How does a small protein hold on to a surface made largely of methionine, leucine and proline? Such side chains offer plenty to pack against but little to hydrogen-bond with, and here they sit beside positively charged lysine and arginine. This is the problem posed by our target, a polyketide cyclase/dehydrase/lipid transport protein from Roseobacteraceae.

Target sequence: MAEVTTKRTINAPAEEVWASLDDYAHIATWNPNITGSRLMPGSSETGLGAMRQCDLKADGSQYLRERISEYVPGRKLVIDIYETTMPMKNMVGVFEVRPLGPNRSELSFSMRFTPPMGPVGLLMLPMMKPKLRRLMAKVVEGNAQHVERAAA

Starting minibinder, 70 residues: MNKKKKKKKKKLSPEEKERRFQLALKKFKPDYDLAVAILKAEGMSSEEAERLVYALMRYIYYFFEDLDED

In silico complex, binder last:
């Protein structure tokens, strides 16, 4: 099991950062890696068990299907990626929001995963992790820009 | 705010993408060789092991490169 974590200080109240994550269907509005997003049929709007599809390419060829597996309002969102075209298995995304002050917060984003092909896939991690880290850094940076613009 | 903000990323030609992949393959050659050795130790032929590891590295590299390009 491999893990990559990125963090970003955001000049906004923790409640506003949380609200952006809790707007589960609309992650594409702030995550630049996601070209489109929508709830799966029958999903609740948010909360434990809510399910969405996130497209990584506009033509739908690359995507993530995700379910909230842990939901701590205002603080933590754990997302199981149960179907994906990414070259990784058993993916779990974790968002955590920590207040630093009335107008400052920290957003943490972690991705846990198993590389493909067992021991052979482990040897690909030195190539994979920096690329994944760059993608994940865009996520927290995009959230910060989105939330900070709304707070201005 | 004296600087213009512009997108700096350019779409890479297929030839430039391949060149960058070949450079990555050279950089990660020790990992490639060890992965091939593991598959051979498990009974795979040299030809099959090399093709599989090459295909895996290529798939992973291009997957992330295509996403990061935008």
């Amino acid at each position: 099991m491999a893990e990559v974590t990125t963090k970003r200080t955001i000049n906004a109240p923790a409640e506003e950062v949380w609200a952006s994550l809790d707007d589960y269907a609309h992650i594409a509005t702030w995550n630049p890696n996601i070209t489109g997003s929508r709830l799966m049929p029958g999903s609740s709007e948010t909360g434990l068990g809510a399910m969405r599809q996130c497209d990584l390419k506009a033509d739908g060829s690359q995507y993530l299907r995700e379910r909230i597996s842990e939901y701590v309002p205002g603080r933590k969102l754990v997302i199981d990626i149960y179907e994906t075209t990414m070259p990784m298995k058993n993916m779990v995304g974790v968002f955590e929001v920590r207040p630093l002050g009335p107008n400052r917060s920290e957003l943490s984003f972690s991705m846990r995963f198993t590389p493909p092909m067992g021991p052979v896939g482990l040897l690909m991690l030195p190539m994979m992790k920096p690329k994944l880290r760059r993608l994940m850094a865009k996520v927290v940076e995009g959230n910060a820009q989105h939330v900070e613009r709304a707070a201005a | 705010m004296n600087k213009k903000k512009k997108k700096k990323k350019k779409k890479l030609s297929p030839e430039e993408k391949e060149r960058r992949f070949q450079l990555a393959l050279k950089k990660f050659k020790p990992d490639y060789d060890l992965a091939v050795a593991i598959l051979k130790a498990e009974g795979m032929s040299s030809e099959e092991a090399e093709r599989l590891v090459y295909a895996l590295m290529r798939y992973i590299y291009y997957f992330f490169e295509d996403l990061d390009e935008d």

All structures and binding effects here are computed, not measured, and may be mistaken. Each design is built from, and compared with, the best so far, called the working design. Residues belong to the binder unless marked as the target's.

## Design 1

Q: How does predicted affinity change with methionine in place of Val53, phenylalanine in place of Leu67 and tryptophan in place of Asp70?

A: It falls. The larger side chains all find packing, but Trp70 forfeits a salt bridge to target Lys57. Nearby, Phe63 and Phe64 lose touch with target Thr85 and Met86, respectively, perhaps displaced by the added bulk.

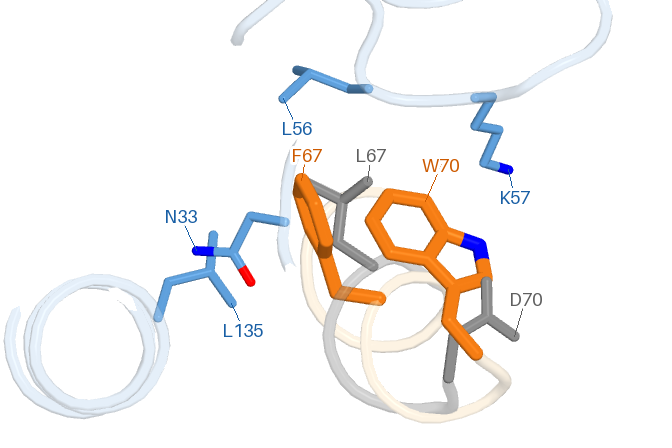
Swaps at 67 and 70 near target Asn33, Leu56, Lys57 and Leu135, with old side chains gray, new ones orange and target residues blue. Here and below, any dashes link polar atoms that lie close in one sampled model; some don't hold up in repeat predictions, and the text doesn't count them.

## Design 2

Q: Do valine in place of Ile38, methionine in place of Val53 and histidine in place of Phe63 strengthen binding?

A: No, predicted binding gets much weaker. No reliable bound structure emerges, so the cause is unclear. Of the replaced residues, Phe63 had the most contact, including target Met86 and Pro87.

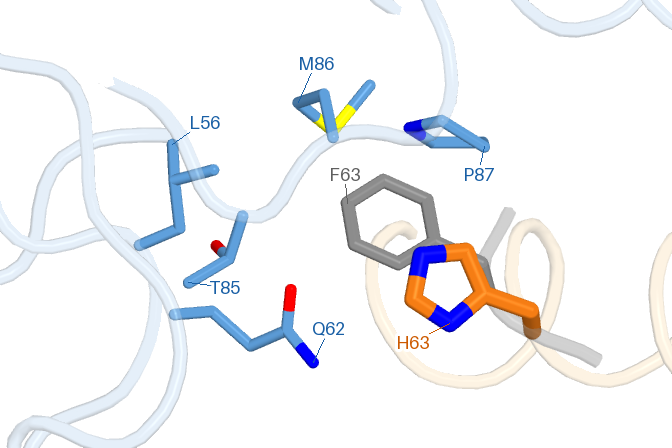
Histidine in place of Phe63, near target Thr85, Met86 and Pro87.

## Design 3

Q: True or false: proline in place of Phe28, alanine in place of Asp31 and glutamine in place of Glu65 would favor binding.

A: False; they are predicted to disfavor it strongly, leaving the binder's placement uncertain. Proline may disrupt the first helix where Phe28 met target Pro126 and Met127, and glutamine cannot keep the salt bridge to target Lys131.

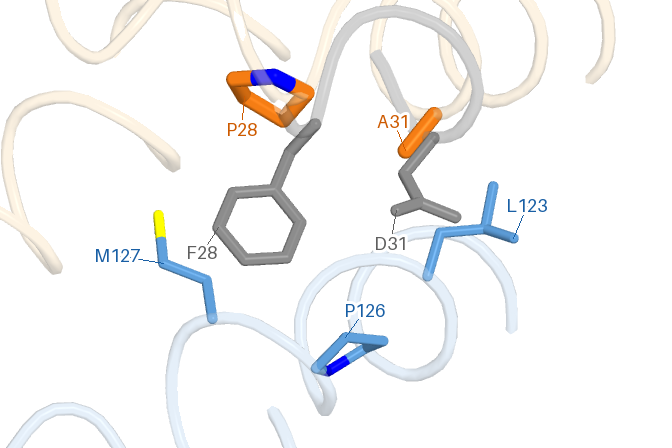
Swaps at 28 and 31, near target Leu123, Pro126 and Met127.

## Design 4

Q: Are methionine in place of Leu39, valine in place of Ile60 and tryptophan in place of Phe64 an upgrade?

A: No, they are a large predicted downgrade, with no trustworthy complex to inspect. Ile60 and Phe64 lay against the target's methionine-rich patch, where valine may be too short or tryptophan too broad.

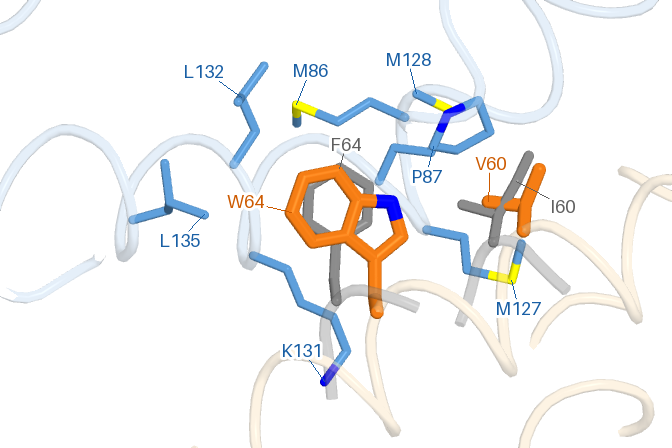
Swaps at 60 and 64, near target Met86, Met128 and Leu132.

## Design 5

Q: What happens to predicted affinity with methionine in place of Tyr61 and asparagine in place of Asp66?

A: It drops. Both keep their predecessors' contacts, so the cost seems indirect. Ile60 leaves target Pro87, Phe64 leaves target Leu132, and Glu65 loses its salt bridge.

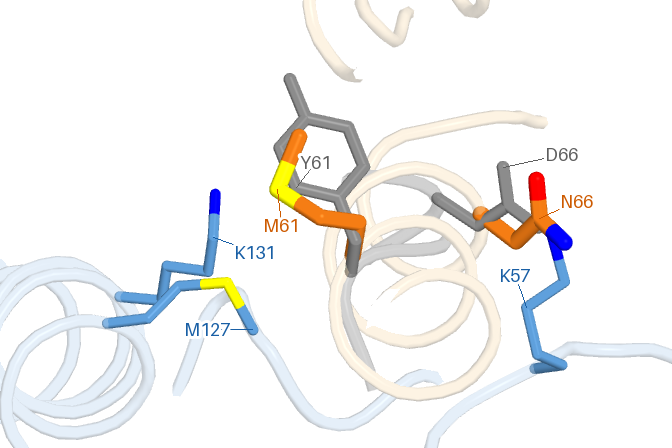
Swaps at 61 and 66, near target Lys57, Met127 and Lys131.

## Design 6

Q: Do tryptophan in place of Leu34 and glutamine in place of Asp68 tighten binding?

A: No, modelled binding is far weaker, and no dependable binding mode appears. Tryptophan may crowd target Leu123, which Leu34 touched, while glutamine lacks the charge that paired with target Lys138.

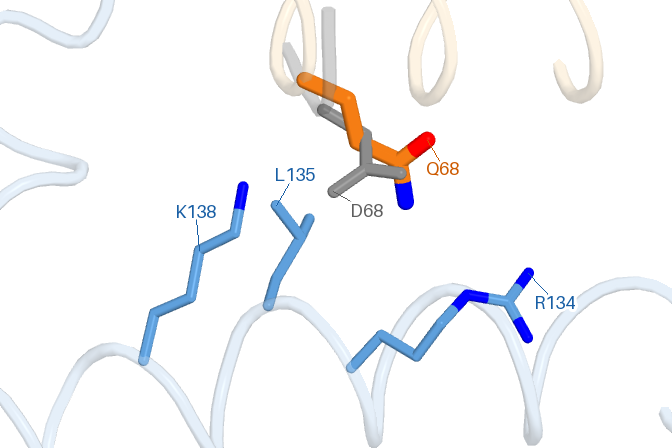
Glutamine in place of Asp68, near target Arg134, Leu135 and Lys138.

## Design 7

Q: True or false: lysine in place of Glu65 and isoleucine in place of Leu67 would help binding.

A: False; they are expected to hurt it. Ile67 still meets target Leu56 and Leu135, but Lys65 finds no lasting partner, plausibly because target Lys131 now repels it. Asp66 also loses its backbone hydrogen bond to target Lys57.

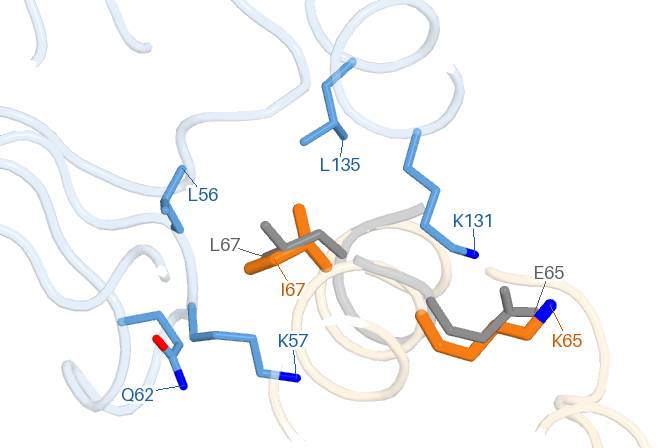
Swaps at 65 and 67, near target Leu56, Lys131 and Leu135.

## Design 8

Q: Are asparagine in place of Asp31 and threonine in place of Phe63 a step up?

A: Yes, they are a predicted upgrade, and this becomes the working design. Asp31 only rested against target Leu123, whereas Asn31, whose amide can donate a hydrogen bond, bonds to that residue's backbone. Thr63 keeps only target Pro87 from the ring's contacts, but may make room for neighbors: Phe64 now reaches target Pro87, and Leu67 reaches target Met86.

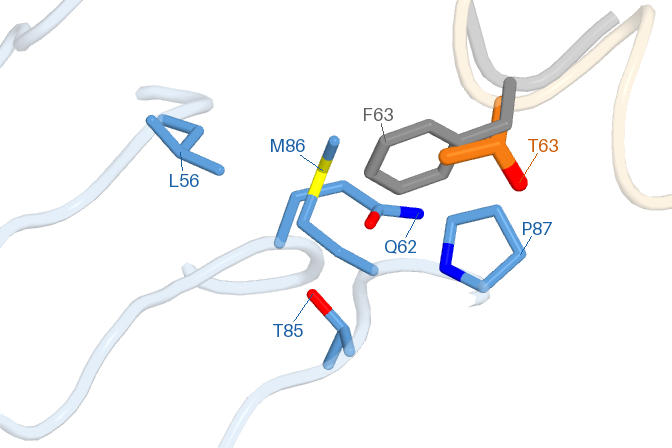
Threonine in place of Phe63, near target Thr85, Met86 and Pro87.

## Design 9

Q: How does predicted affinity respond to tyrosine in place of Phe28 and lysine in place of Leu56?

A: It falls sharply. Tyr28 keeps the ring's packing and adds a hydrogen bond to the backbone of target Pro126. Lys56 is the likelier liability, bringing charge up against target Met117 and losing target Met124.

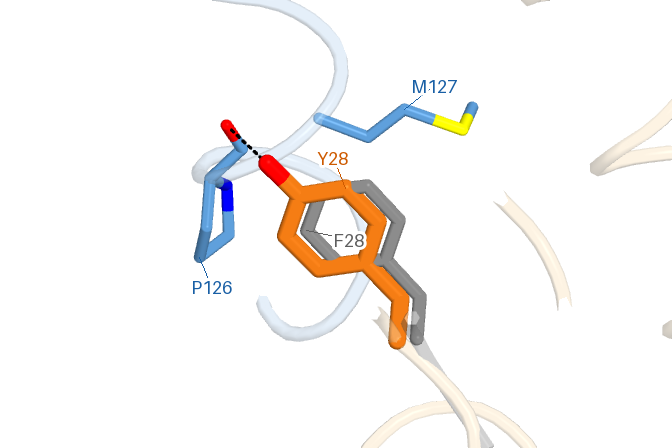
Tyrosine in place of Phe28, near target Pro126 and Met127.

## Design 10

Q: Do serine in place of Asn31 and alanine in place of Leu56 strengthen binding?

A: No, predicted binding weakens greatly. Ser31 preserves the hydrogen bond to target Leu123. Ala56, however, no longer reaches target Met124, and Leu52 slips off target Met117, suggesting an underfilled hydrophobic patch.

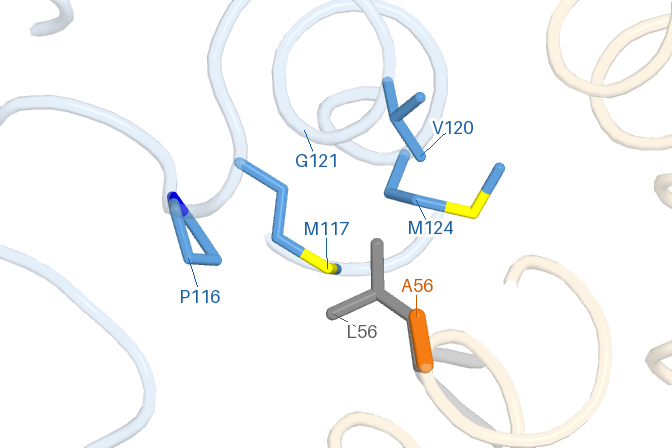
Alanine in place of Leu56, near target Met117, Val120 and Met124.

## Design 11

Q: True or false: leucine in place of Ile60, leucine in place of Phe64 and glutamine in place of Asp70 would favor binding.

A: True, by prediction, and all three carry forward. The leucines touch less of the target than their predecessors but both keep target Met128, and may suit the helix and surface better. Gln70 trades a salt bridge, by now with target Lys138, for a hydrogen bond to the backbone of target Leu56. The contacts alone do not explain the gain.

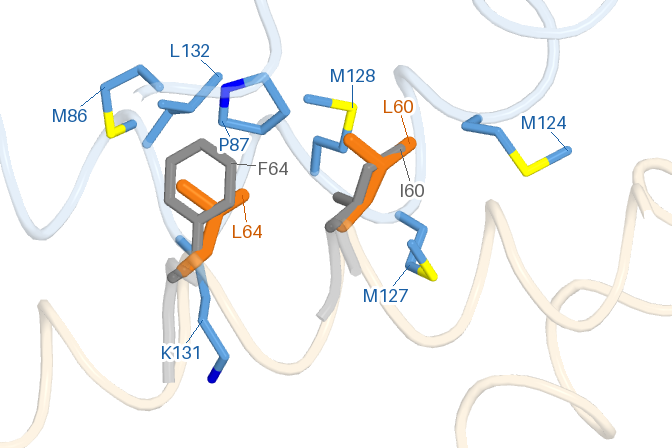
Leucines at 60 and 64, near target Met124, Met128 and Leu132.

## Design 12

Q: Are lysine in place of Leu56, leucine in place of Glu65 and phenylalanine in place of Leu67 an upgrade?

A: No, the prediction is a steep downgrade. Lys56 again sets a charge beside target Met117, and Phe67 loses target Leu135. Leu65 touches target Lys131 without pairing with its charge, and Asp68 taking over that salt bridge apparently cannot compensate.

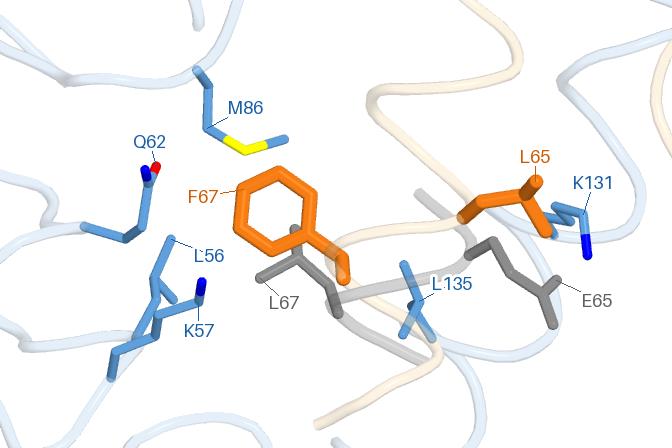
Swaps at 65 and 67, near target Met86, Lys131 and Leu135.

## Design 13

Q: Where does predicted affinity go with glycine in place of Ala35 and glutamate in place of Asp68?

A: It rises, and both swaps join the working design. The longer Glu68 pairs with target Lys131 and Arg134, where aspartate paired with target Arg134 and Lys138. Gly35 only grazes target Val120, which alanine packed against, and may free space there, since the binder's Leu56 now reaches it.

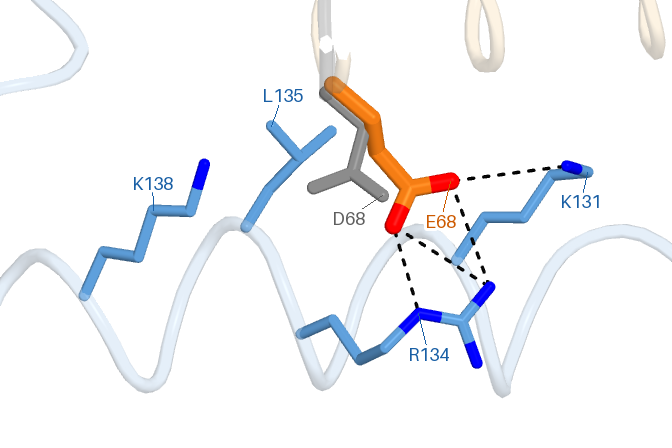
Glutamate in place of Asp68, near target Lys131, Arg134 and Lys138.

## Design 14

Q: Do glutamate in place of Gly35 and tyrosine in place of Leu56 improve binding?

A: No, computed binding is much weaker. Both gain backbone hydrogen bonds, Glu35 around target Leu123 and Tyr56 at target Pro87. Yet Ile38 loses target Val120, and Leu60 loses target Pro116 and Met124, so the larger residues may push their neighbors aside.

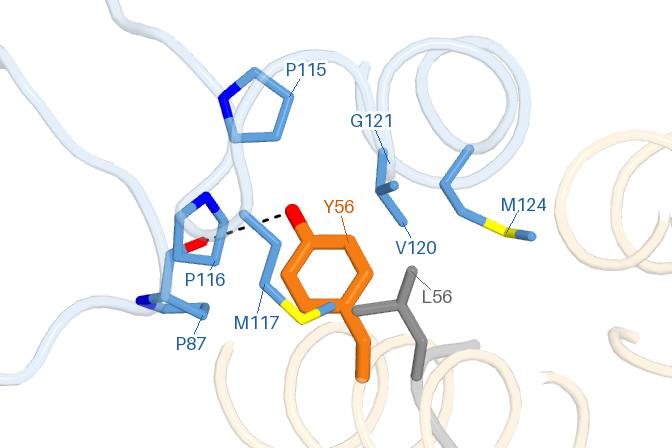
Tyrosine in place of Leu56, near target Pro87, Met117 and Met124.

## Design 15

Q: True or false: histidine in place of Leu56 and phenylalanine in place of Glu65 would aid binding.

A: False; they are predicted to harm it greatly. His56 gives up target Val120 and takes over target Pro116 and Met124 from Leu60. Phe65 touches target Lys131 but forfeits the salt bridge, and Leu64 loses target Leu132.

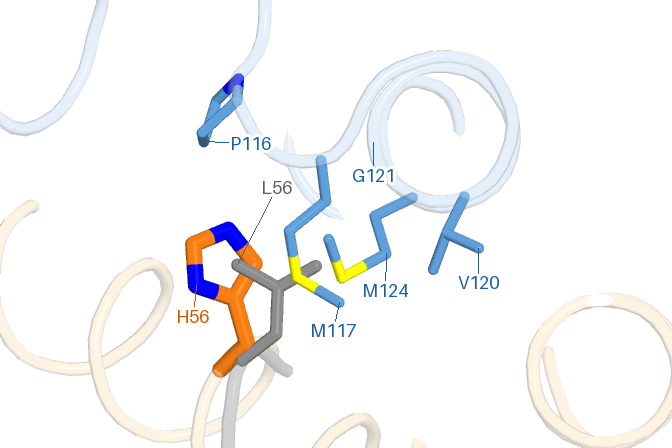
Histidine in place of Leu56, near target Pro116, Met117 and Met124.

## Design 16

Q: Are aspartate in place of Phe28, lysine in place of Leu39 and valine in place of Tyr59 a step up?

A: No, they are a predicted step down. Lys39 and Val59 still meet target Val120 and Pro87, respectively. The clearest loss is at 28, where a ring lying on target Pro126 and Met127 gives way to a charge that scarcely brushes the methionine.

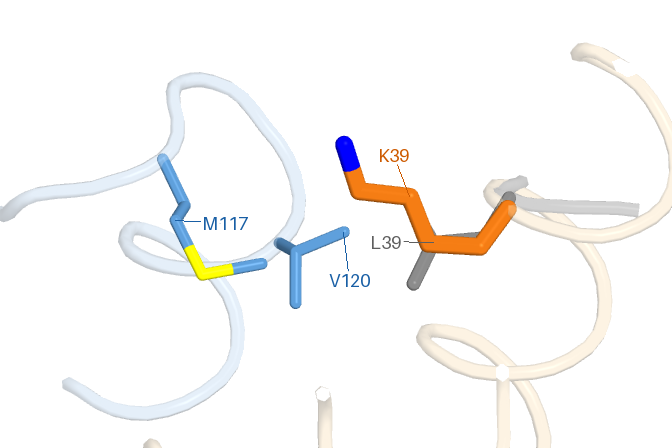
Lysine in place of Leu39, near target Met117 and Val120.

## What this target wants

Design 13 is the best overall, with a confidently modelled interface and far better predicted binding than the start. It carries Asn31, Gly35, Leu60, Thr63, Leu64, Glu68 and Gln70.

Final sequence: MNKKKKKKKKKLSPEEKERRFQLALKKFKPNYDLGVAILKAEGMSSEEAERLVYALMRYLYYTLEDLEEQ

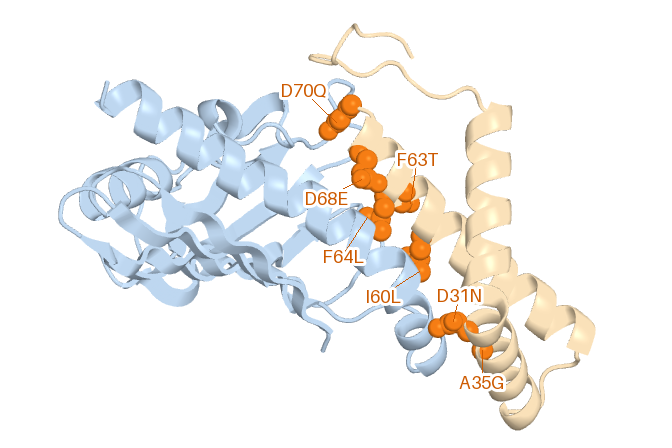
The final complex, with the target pale blue, the binder pale orange and changed side chains as orange spheres.

Because swaps always come in groups, each position's role is an inference. The predictions favor leucines at 56, 60, 64 and 67 on the second helix, covering the target's methionines and leucines alongside Met57 and Tyr61, with a compact threonine at 63. On the first helix, they favor Phe28 against target Pro126 and Met127, aliphatic residues at 34, 38 and 39, and little bulk at 35.

At the edges, they favor glutamates at 65 and 68 facing target Lys131 and Arg134, and amides at 31 and 70 that bond to the target's backbone. They disfavor removing the charge at 65, and every design with a charged, tiny or aromatic residue at 56 fares far worse. Extra contacts appear to be a poor trade when they disturb the neighbors' packing.